# Nanobody substitutions against a DUF4325 domain-containing protein

The target was a DUF4325 domain-containing protein from Devosia sp. Root436.

Target sequence: MTAHPAAASPIIIADDFSRFPGGRYRADGDNSGEEFREDYLVHAIDAARTAGRPVTVVLDGVAGYPASFLEEAFGGLVREGHFTKADLRKWLVIEASSLYQTFQVLTWSYIDQAKPKT

Starting nanobody, numbered sequentially rather than by an antibody scheme: QVQLAESGGGLVQAGGSLRLSCAASGRLSDFSNMGWFRQAPGKERDFVAGILLRTGLTYYADSVKGRFTITRDNYKNTLYLQMDSLKPEDTAVYYCKGTLVREDSESTLKVWGQGTLVTVSS

Folding the sequences together gives this model.
Amino acid sequence: MTAHPAAASPIIIADDFSRFPGGRYRADGDNSGEEFREDYLVHAIDAARTAGRPVTVVLDGVAGYPASFLEEAFGGLVREGHFTKADLRKWLVIEASSLYQTFQVLTWSYIDQAKPKT
Amino acid sequence: QVQLAESGGGLVQAGGSLRLSCAASGRLSDFSNMGWFRQAPGKERDFVAGILLRTGLTYYADSVKGRFTITRDNYKNTLYLQMDSLKPEDTAVYYCKGTLVREDSESTLKVWGQGTLVTVSS
């Protein structure tokens, strides 16, 4: 956190995407992990890499996160071949207050467990 | 409810330019984010460009990066897509989308325009 110029262009999920993140896939309904990944997150991380500055995603402010949302949005970055784990450690910062820290830990766990699909 | 209307599509030769407009019936600043999507015949609707209206952060699909520019005019309540160096592969119906995150709602309001056709001839 302290080493990043994250304040320049953070994504605040509660403000910029939804206060009520949905399920895994677009087919499951609105505000899905797939929608967030494909329409927002991939492009923001790529822009961060091009600019040479990490992008921050802020978890606070939502009602809660389904596990399937977090896994699809963030684990899916690796699984779908968009980025490696090393890319994400370099270009993605996840911010959470103490209230949301469990979701931050789960998010990185899903990234770390993800495997590129064959 | 707020409505979006695209305009500016048409026929253009490869290498040419077009500027698409998306006029909102309300204030652009009421949206959390806006973007442009496109759908070619027989294909799914694909992301083209987006902007977070809170910060002005813009981002682009790889296929249009460096050629397309998303901008906004809060005074005119209009979102723009400047499309330069157009290729036949850019031929599609282009849609404007606005997303409003409401504090007092369990769902996010999503508004789409009707679309404007862009045809790029070789």

All structures and binding outcomes here were predicted by computer, and none was measured.

## CDR1 and CDR3

The first mutant carried p.Ser32Asn in CDR1, where serine only grazed the target's Asp15 and Asp16. It was flagged for a predicted loss of affinity relative to the starting design. No reliable binding pose emerged, so there were no contacts to explain why. The starting design remained the current lead.

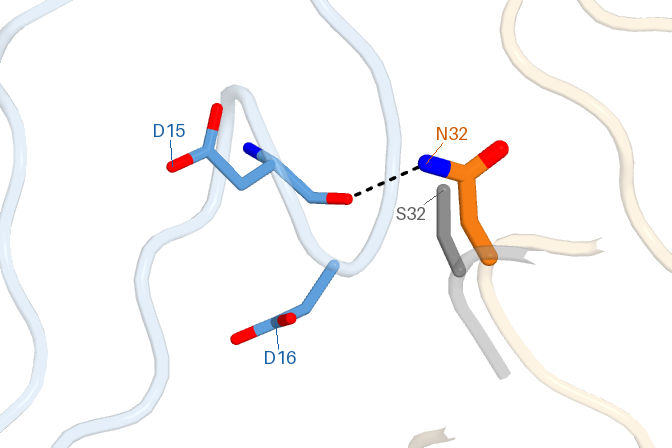
The p.Ser32Asn site beside Asp15 and Asp16, with the old side chain in gray, the new one in orange and target residues in blue. In every panel, a dashed line is a polar contact in that particular model; the text follows the consensus of the predictions, so the two can differ.

Next came two CDR3 substitutions, p.Ser105Phe and p.Thr108Lys. Ser105 had brushed the target's Phe20, while Thr108 hydrogen-bonded to its Ser18 and Asn31. Taken together, they were predicted to bind far less tightly than the current lead. The model could not place this mutant confidently. Losing threonine's hydrogen bonds was a plausible cause, but the pair could not be separated.

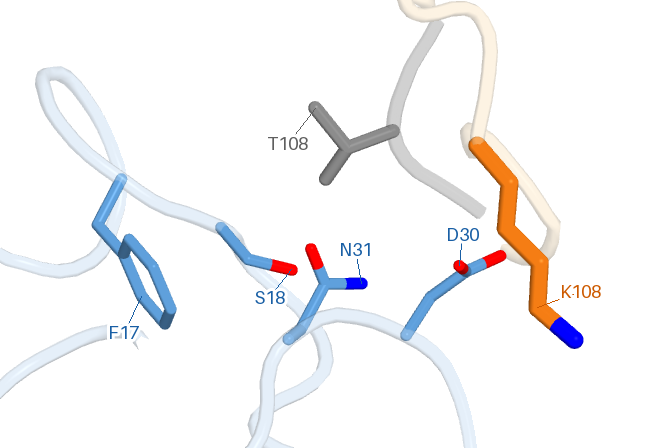
The p.Thr108Lys site with the target's Phe17, Ser18, Asp30 and Asn31.

Another mutant combined p.Thr55Ser in CDR2 with p.Val101Leu in CDR3. Thr55 had no consistent contact, and Val101 rested against the target's Phe17, Ser18 and Arg19. This binder outperformed the current lead in the predictions, and both substitutions were kept. Ser55 lightly touched the target's Ser9, and Leu101 lay against Asp15, Phe17 and Ser18. Both position 101 and the binder's Glu103 lost contact with Arg19. Leucine's longer reach may have helped, though neither substitution was tested alone.

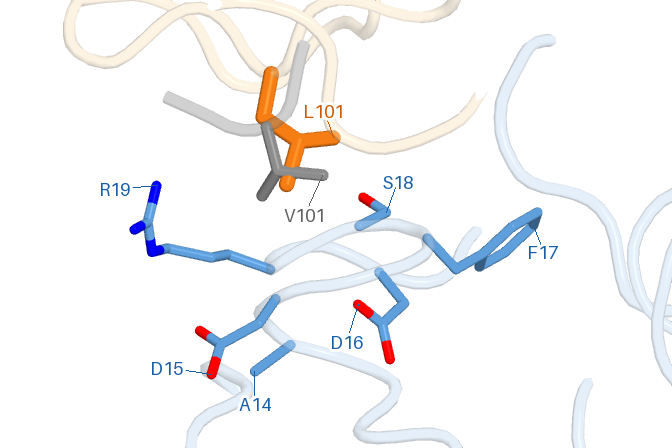
The p.Val101Leu site along the target's stretch from Ala14 to Arg19.

## CDR2 position 57

The substitution p.Leu57Phe replaced a leucine that only skimmed the target's Ser9 and Ile11. The predicted binding outlook was positive, and this mutant became the current lead. Phe57 packed against Ser9 and against Ala44 on a target helix. Alanine's small side chain leaves room for a neighbor, and the broad ring probably covered surface that leucine had missed.

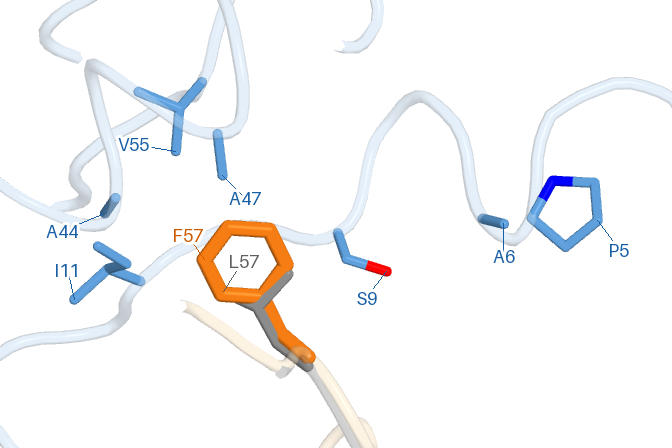
The p.Leu57Phe site with target residues including Ser9, Ile11, Ala44 and Val55.

With p.Phe57Gln, a polar amide replaced the ring that sat on Ser9 and Ala44. The model's guess was that this weakened binding, so Phe57 stayed. Gln57 kept only a faint contact with Ser9. The binder's Leu52 also came away from the target's Ile11, and its Tyr59 from the target's Tyr40. The position seemed to favor a large nonpolar surface, which may also have steadied its neighbors.

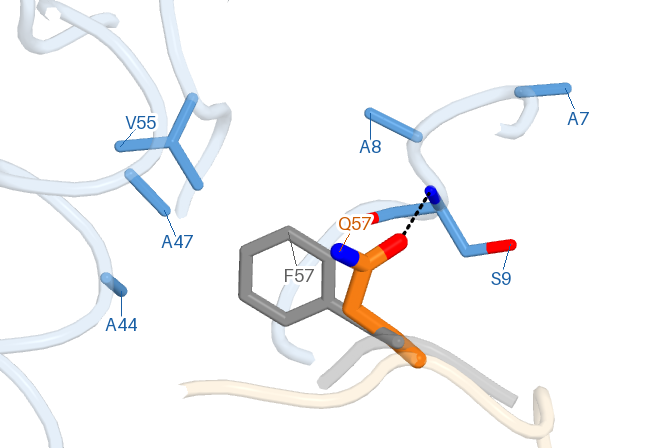
The p.Phe57Gln site near the target's Ser9, Ala44, Ala47 and Val55.

## Around the target's Phe20 and Asp16

In CDR3, p.Glu106Ser shortened a side chain that leaned on the target's Phe20. It was flagged as making little difference to predicted affinity and was not adopted. Serine still met Phe20, suggesting that the contact needed neither glutamate's length nor its charge.

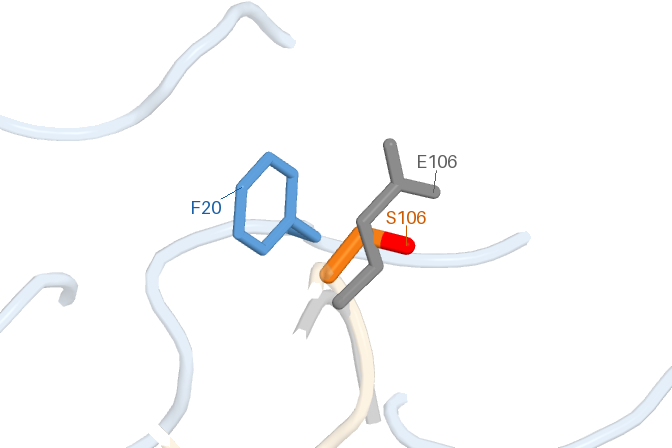
The p.Glu106Ser site beside the target's Phe20.

The CDR1 substitution p.Asn33Arg replaced a residue that hydrogen-bonded to the target's Asp16 backbone and to Tyr40, while also packing against that tyrosine. On its own, it was expected to bind far less tightly than the current lead.

Arg33 nevertheless kept those interactions, and added a backbone hydrogen bond and packing with Phe17, plus a salt bridge to Glu35. Elsewhere, the binder's Leu52 reached Tyr40 and its Lys110 paired with Asp30. However, binder residues Ser32, Phe37 and Leu52 lost their packing on Asp16, Asp39 and Ile11, respectively. The contacts alone did not explain so large a drop, though the long arginine may have disturbed a fit that suited compact asparagine. Asn33 stayed.

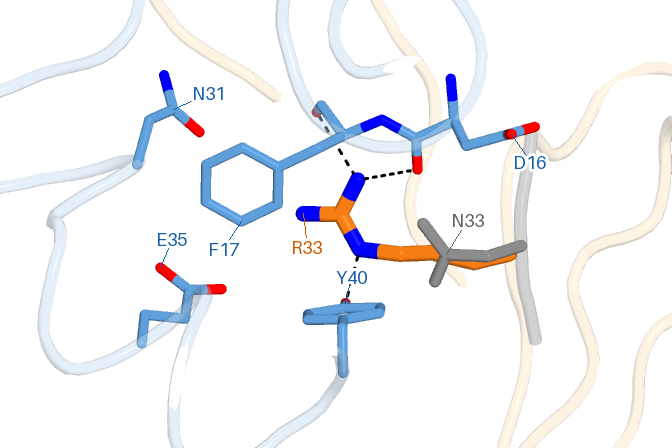
The p.Asn33Arg site among the target's Asp16, Phe17, Asn31, Glu35 and Tyr40.

The substitution p.Glu106Arg reversed the charge of the residue resting on Phe20. In the model, this binder performed like the current lead, which was retained. Arg106 also lay against Phe20. With acidic, neutral and basic residues all faring alike, charge appeared to matter little here.

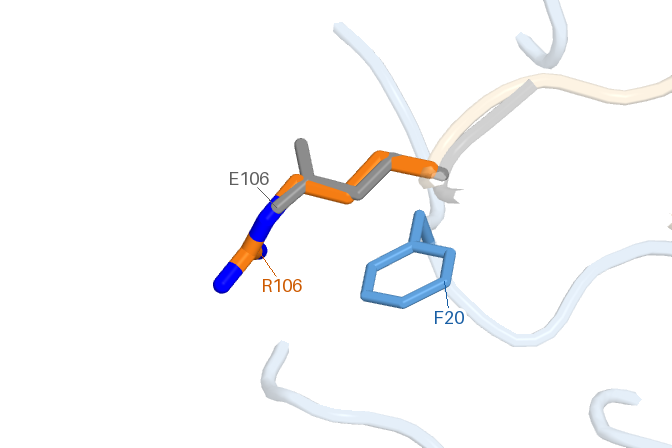
The p.Glu106Arg site next to the target's Phe20.

The following mutant paired p.Arg54Lys in CDR2 with p.Glu106Ser at the Phe20 contact. Arg54 had hydrogen-bonded to the target's Pro10 backbone, packed against Ile12 and formed a salt bridge with Asp16. The predicted outlook for binding was strongly negative, and the pair was dropped.

Lys54 made none of those interactions and merely grazed Asp15, while the binder's Phe57 lost Ser9. Ser106 still met Phe20 and had been neutral alone, which pointed to the lysine. Arginine's flat guanidinium group can donate hydrogen bonds in several directions, and positive charge alone apparently could not replace it.

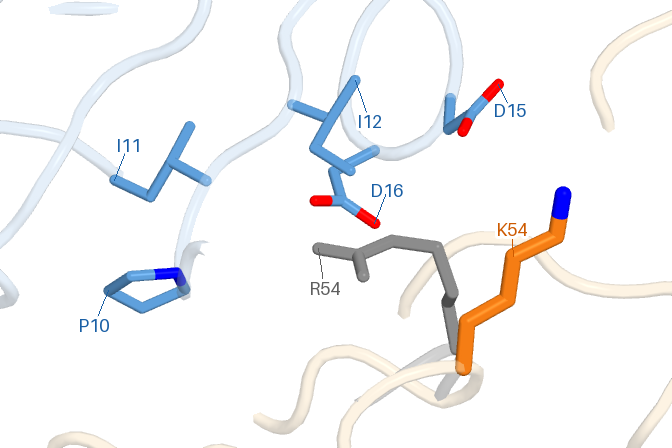
The p.Arg54Lys site with the target's Pro10, Ile11, Ile12, Asp15 and Asp16.

Then p.Ser32Asn returned, this time on a lead carrying Ser55, Phe57 and Leu101, in which Ser32 packed against the target's Asp16. The computed verdict was that it strengthened binding, and it joined the current lead. Asn32 hydrogen-bonded to the backbone of Asp15. The same substitution had fared worse in the starting design, so the intervening changes may have positioned the loop to use asparagine's longer polar side chain.

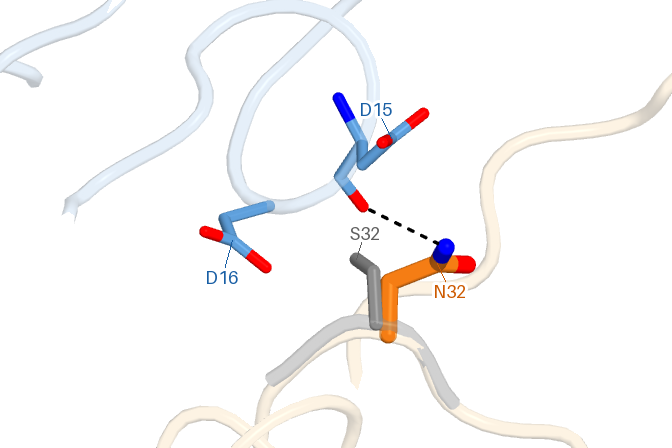
The p.Ser32Asn site in the updated binder, beside the target's Asp15 and Asp16.

## CDR3 near Asn31 and Phe17

The substitution p.Thr108Ile removed the hydroxyl from a residue that hydrogen-bonded to the target's Asn31. It drew a flag for a large predicted loss of affinity and was discarded. No trustworthy pose was found. Isoleucine shares threonine's branched shape, so the missing hydroxyl or the extra bulk was the likely problem.

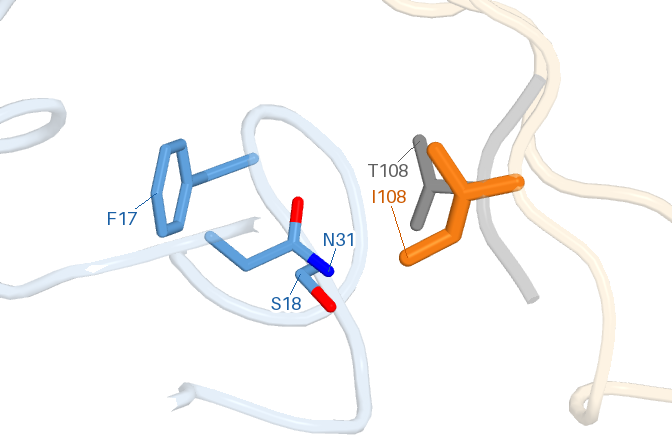
The p.Thr108Ile site near the target's Phe17, Ser18 and Asn31.

With p.Thr108Phe, an aromatic ring replaced the same hydrogen-bonding partner of Asn31. This variant, too, was expected to bind far less tightly than the current lead, and its placement was again uncertain. Isoleucine, phenylalanine and the earlier paired lysine were all larger than threonine and lacked its hydroxyl, suggesting a preference for a small polar residue. Thr108 stayed.

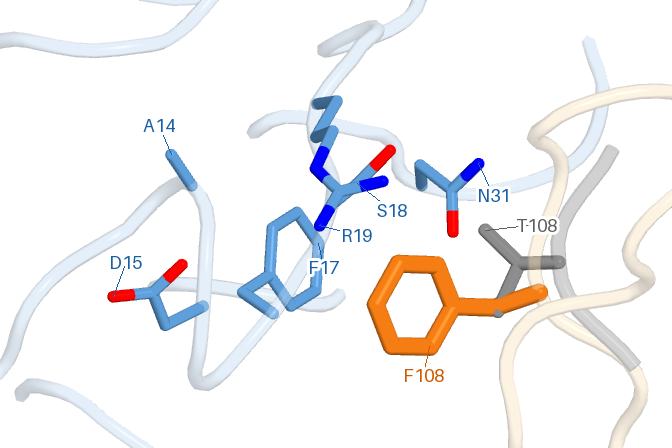
The p.Thr108Phe site with target residues including Phe17, Ser18 and Asn31.

In p.Leu101Met, a flexible, unbranched side chain replaced the leucine lying against the target's Asp15, Phe17 and Ser18. The mutant's predicted performance matched that of the current lead, so leucine was retained. Met101 spread along the stretch from Ala14 to Arg19, and the binder's Phe57 gained contact with Ile11. The broader contact brought no clear benefit, perhaps because much of that stretch is polar.

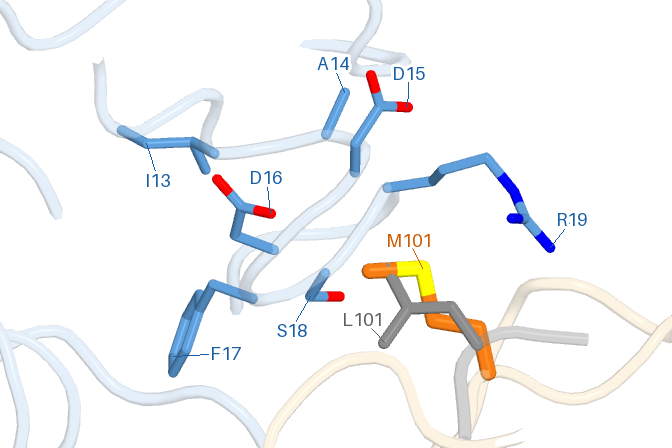
The p.Leu101Met site along the target's Ile13 to Arg19.

## Charged contacts and CDR2 packing

The substitution p.Arg54Ala cut back the side chain that engaged the target's Pro10, Ile12 and Asp16. The modelled binding outlook was sharply negative, and Arg54 was kept. Alanine made no lasting contact, and the binder shifted on the target. Its Asn32 gained packing on Asp15, but Leu52 left Asp16, Phe57 left Ala44 and Tyr59 left Tyr40. Together with the lysine result, this suggested that arginine anchored CDR2.

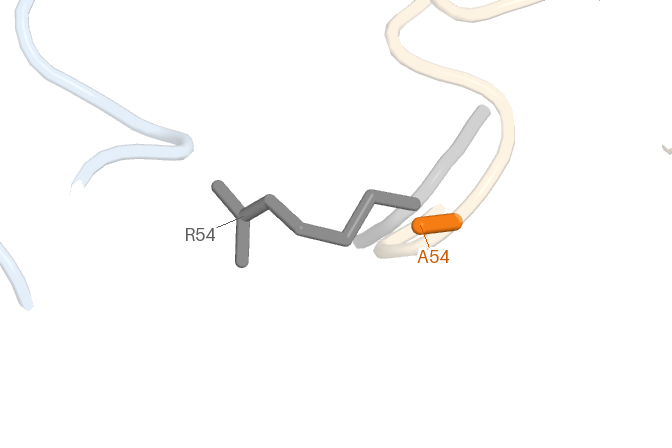
The p.Arg54Ala site, with the old binder laid onto the new pose and no target residue close enough to draw.

In CDR3, p.Lys110Thr replaced a lysine that formed a salt bridge with the target's Glu35. The prediction was that binding weakened greatly, so the current lead stood. The mutant had no dependable pose. A short, neutral threonine could not reproduce the ion pair, which probably accounted for the loss.

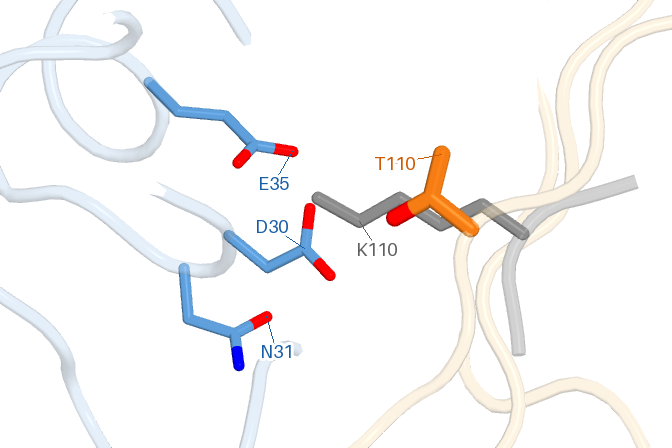
The p.Lys110Thr site facing the target's Asp30, Asn31 and Glu35.

In CDR2, p.Leu52Phe enlarged a residue that packed against the target's Ile11 and Asp16. It was flagged for a predicted affinity gain and was adopted. Phe52 kept both contacts and reached Tyr40, while the binder's Asn32 gained packing on Asp16 and its Phe57 on Val55. Leu101 lost its contacts with Asp15, Phe17 and Ser18. Fuller packing around CDR2, including the contact between aromatic residues, probably outweighed that loss.

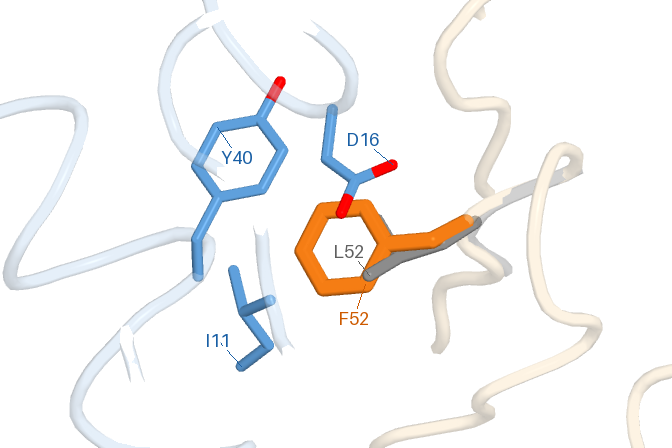
The p.Leu52Phe site with the target's Ile11, Asp16 and Tyr40.

## The whole interface

That mutant was the best design overall, carrying p.Ser32Asn, p.Leu52Phe, p.Thr55Ser, p.Leu57Phe and p.Val101Leu. It was predicted to bind far better than the starting nanobody, with a confidently modelled interface.

Final sequence: QVQLAESGGGLVQAGGSLRLSCAASGRLSDFNNMGWFRQAPGKERDFVAGIFLRSGFTYYADSVKGRFTITRDNYKNTLYLQMDSLKPEDTAVYYCKGTLLREDSESTLKVWGQGTLVTVSS

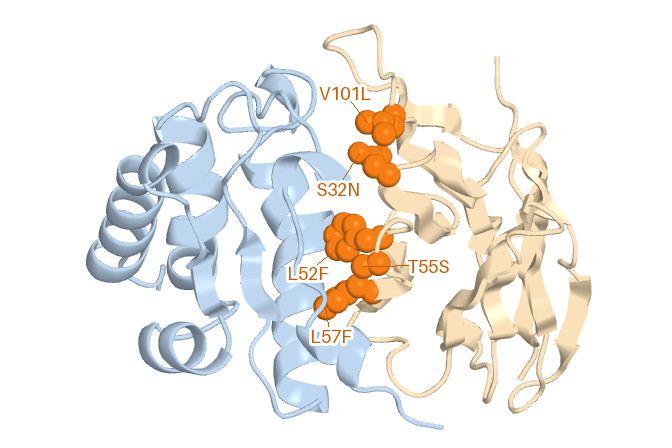
The final complex, with the target in pale blue, the binder in pale orange and side chains that differ from the start as orange spheres.

The predictions favored a binder with polar anchors surrounded by aromatic packing. Arg54 engaged the target's Pro10, Ile12 and Asp16, compact Asn33 hydrogen-bonded to Asp16 and Tyr40, and Lys110 paired with Glu35. Phenylalanine suited both position 52, against the target's Ile11, Asp16 and Tyr40, and position 57, which ended up against Ala44, Ala47 and Val55.

Other contacts were never varied. The binder's Phe37 met Asp39, Phe47 and Tyr59 met His43, and Lys97 also paired with Glu35. Its Lys65 formed a salt bridge with Asp46, although its Asp62 lay near that same negative charge.

Position 106 tolerated very different side chains, position 101 accepted leucine or methionine, and asparagine at 32 helped only in the later background. The predictions favored keeping a small polar threonine at 108, even though it was not among the final model's main contacts. They argued against replacing Arg54, even with lysine, and against threonine at 110, glutamine at 57 and arginine at 33, however many new contacts that arginine seemed to offer.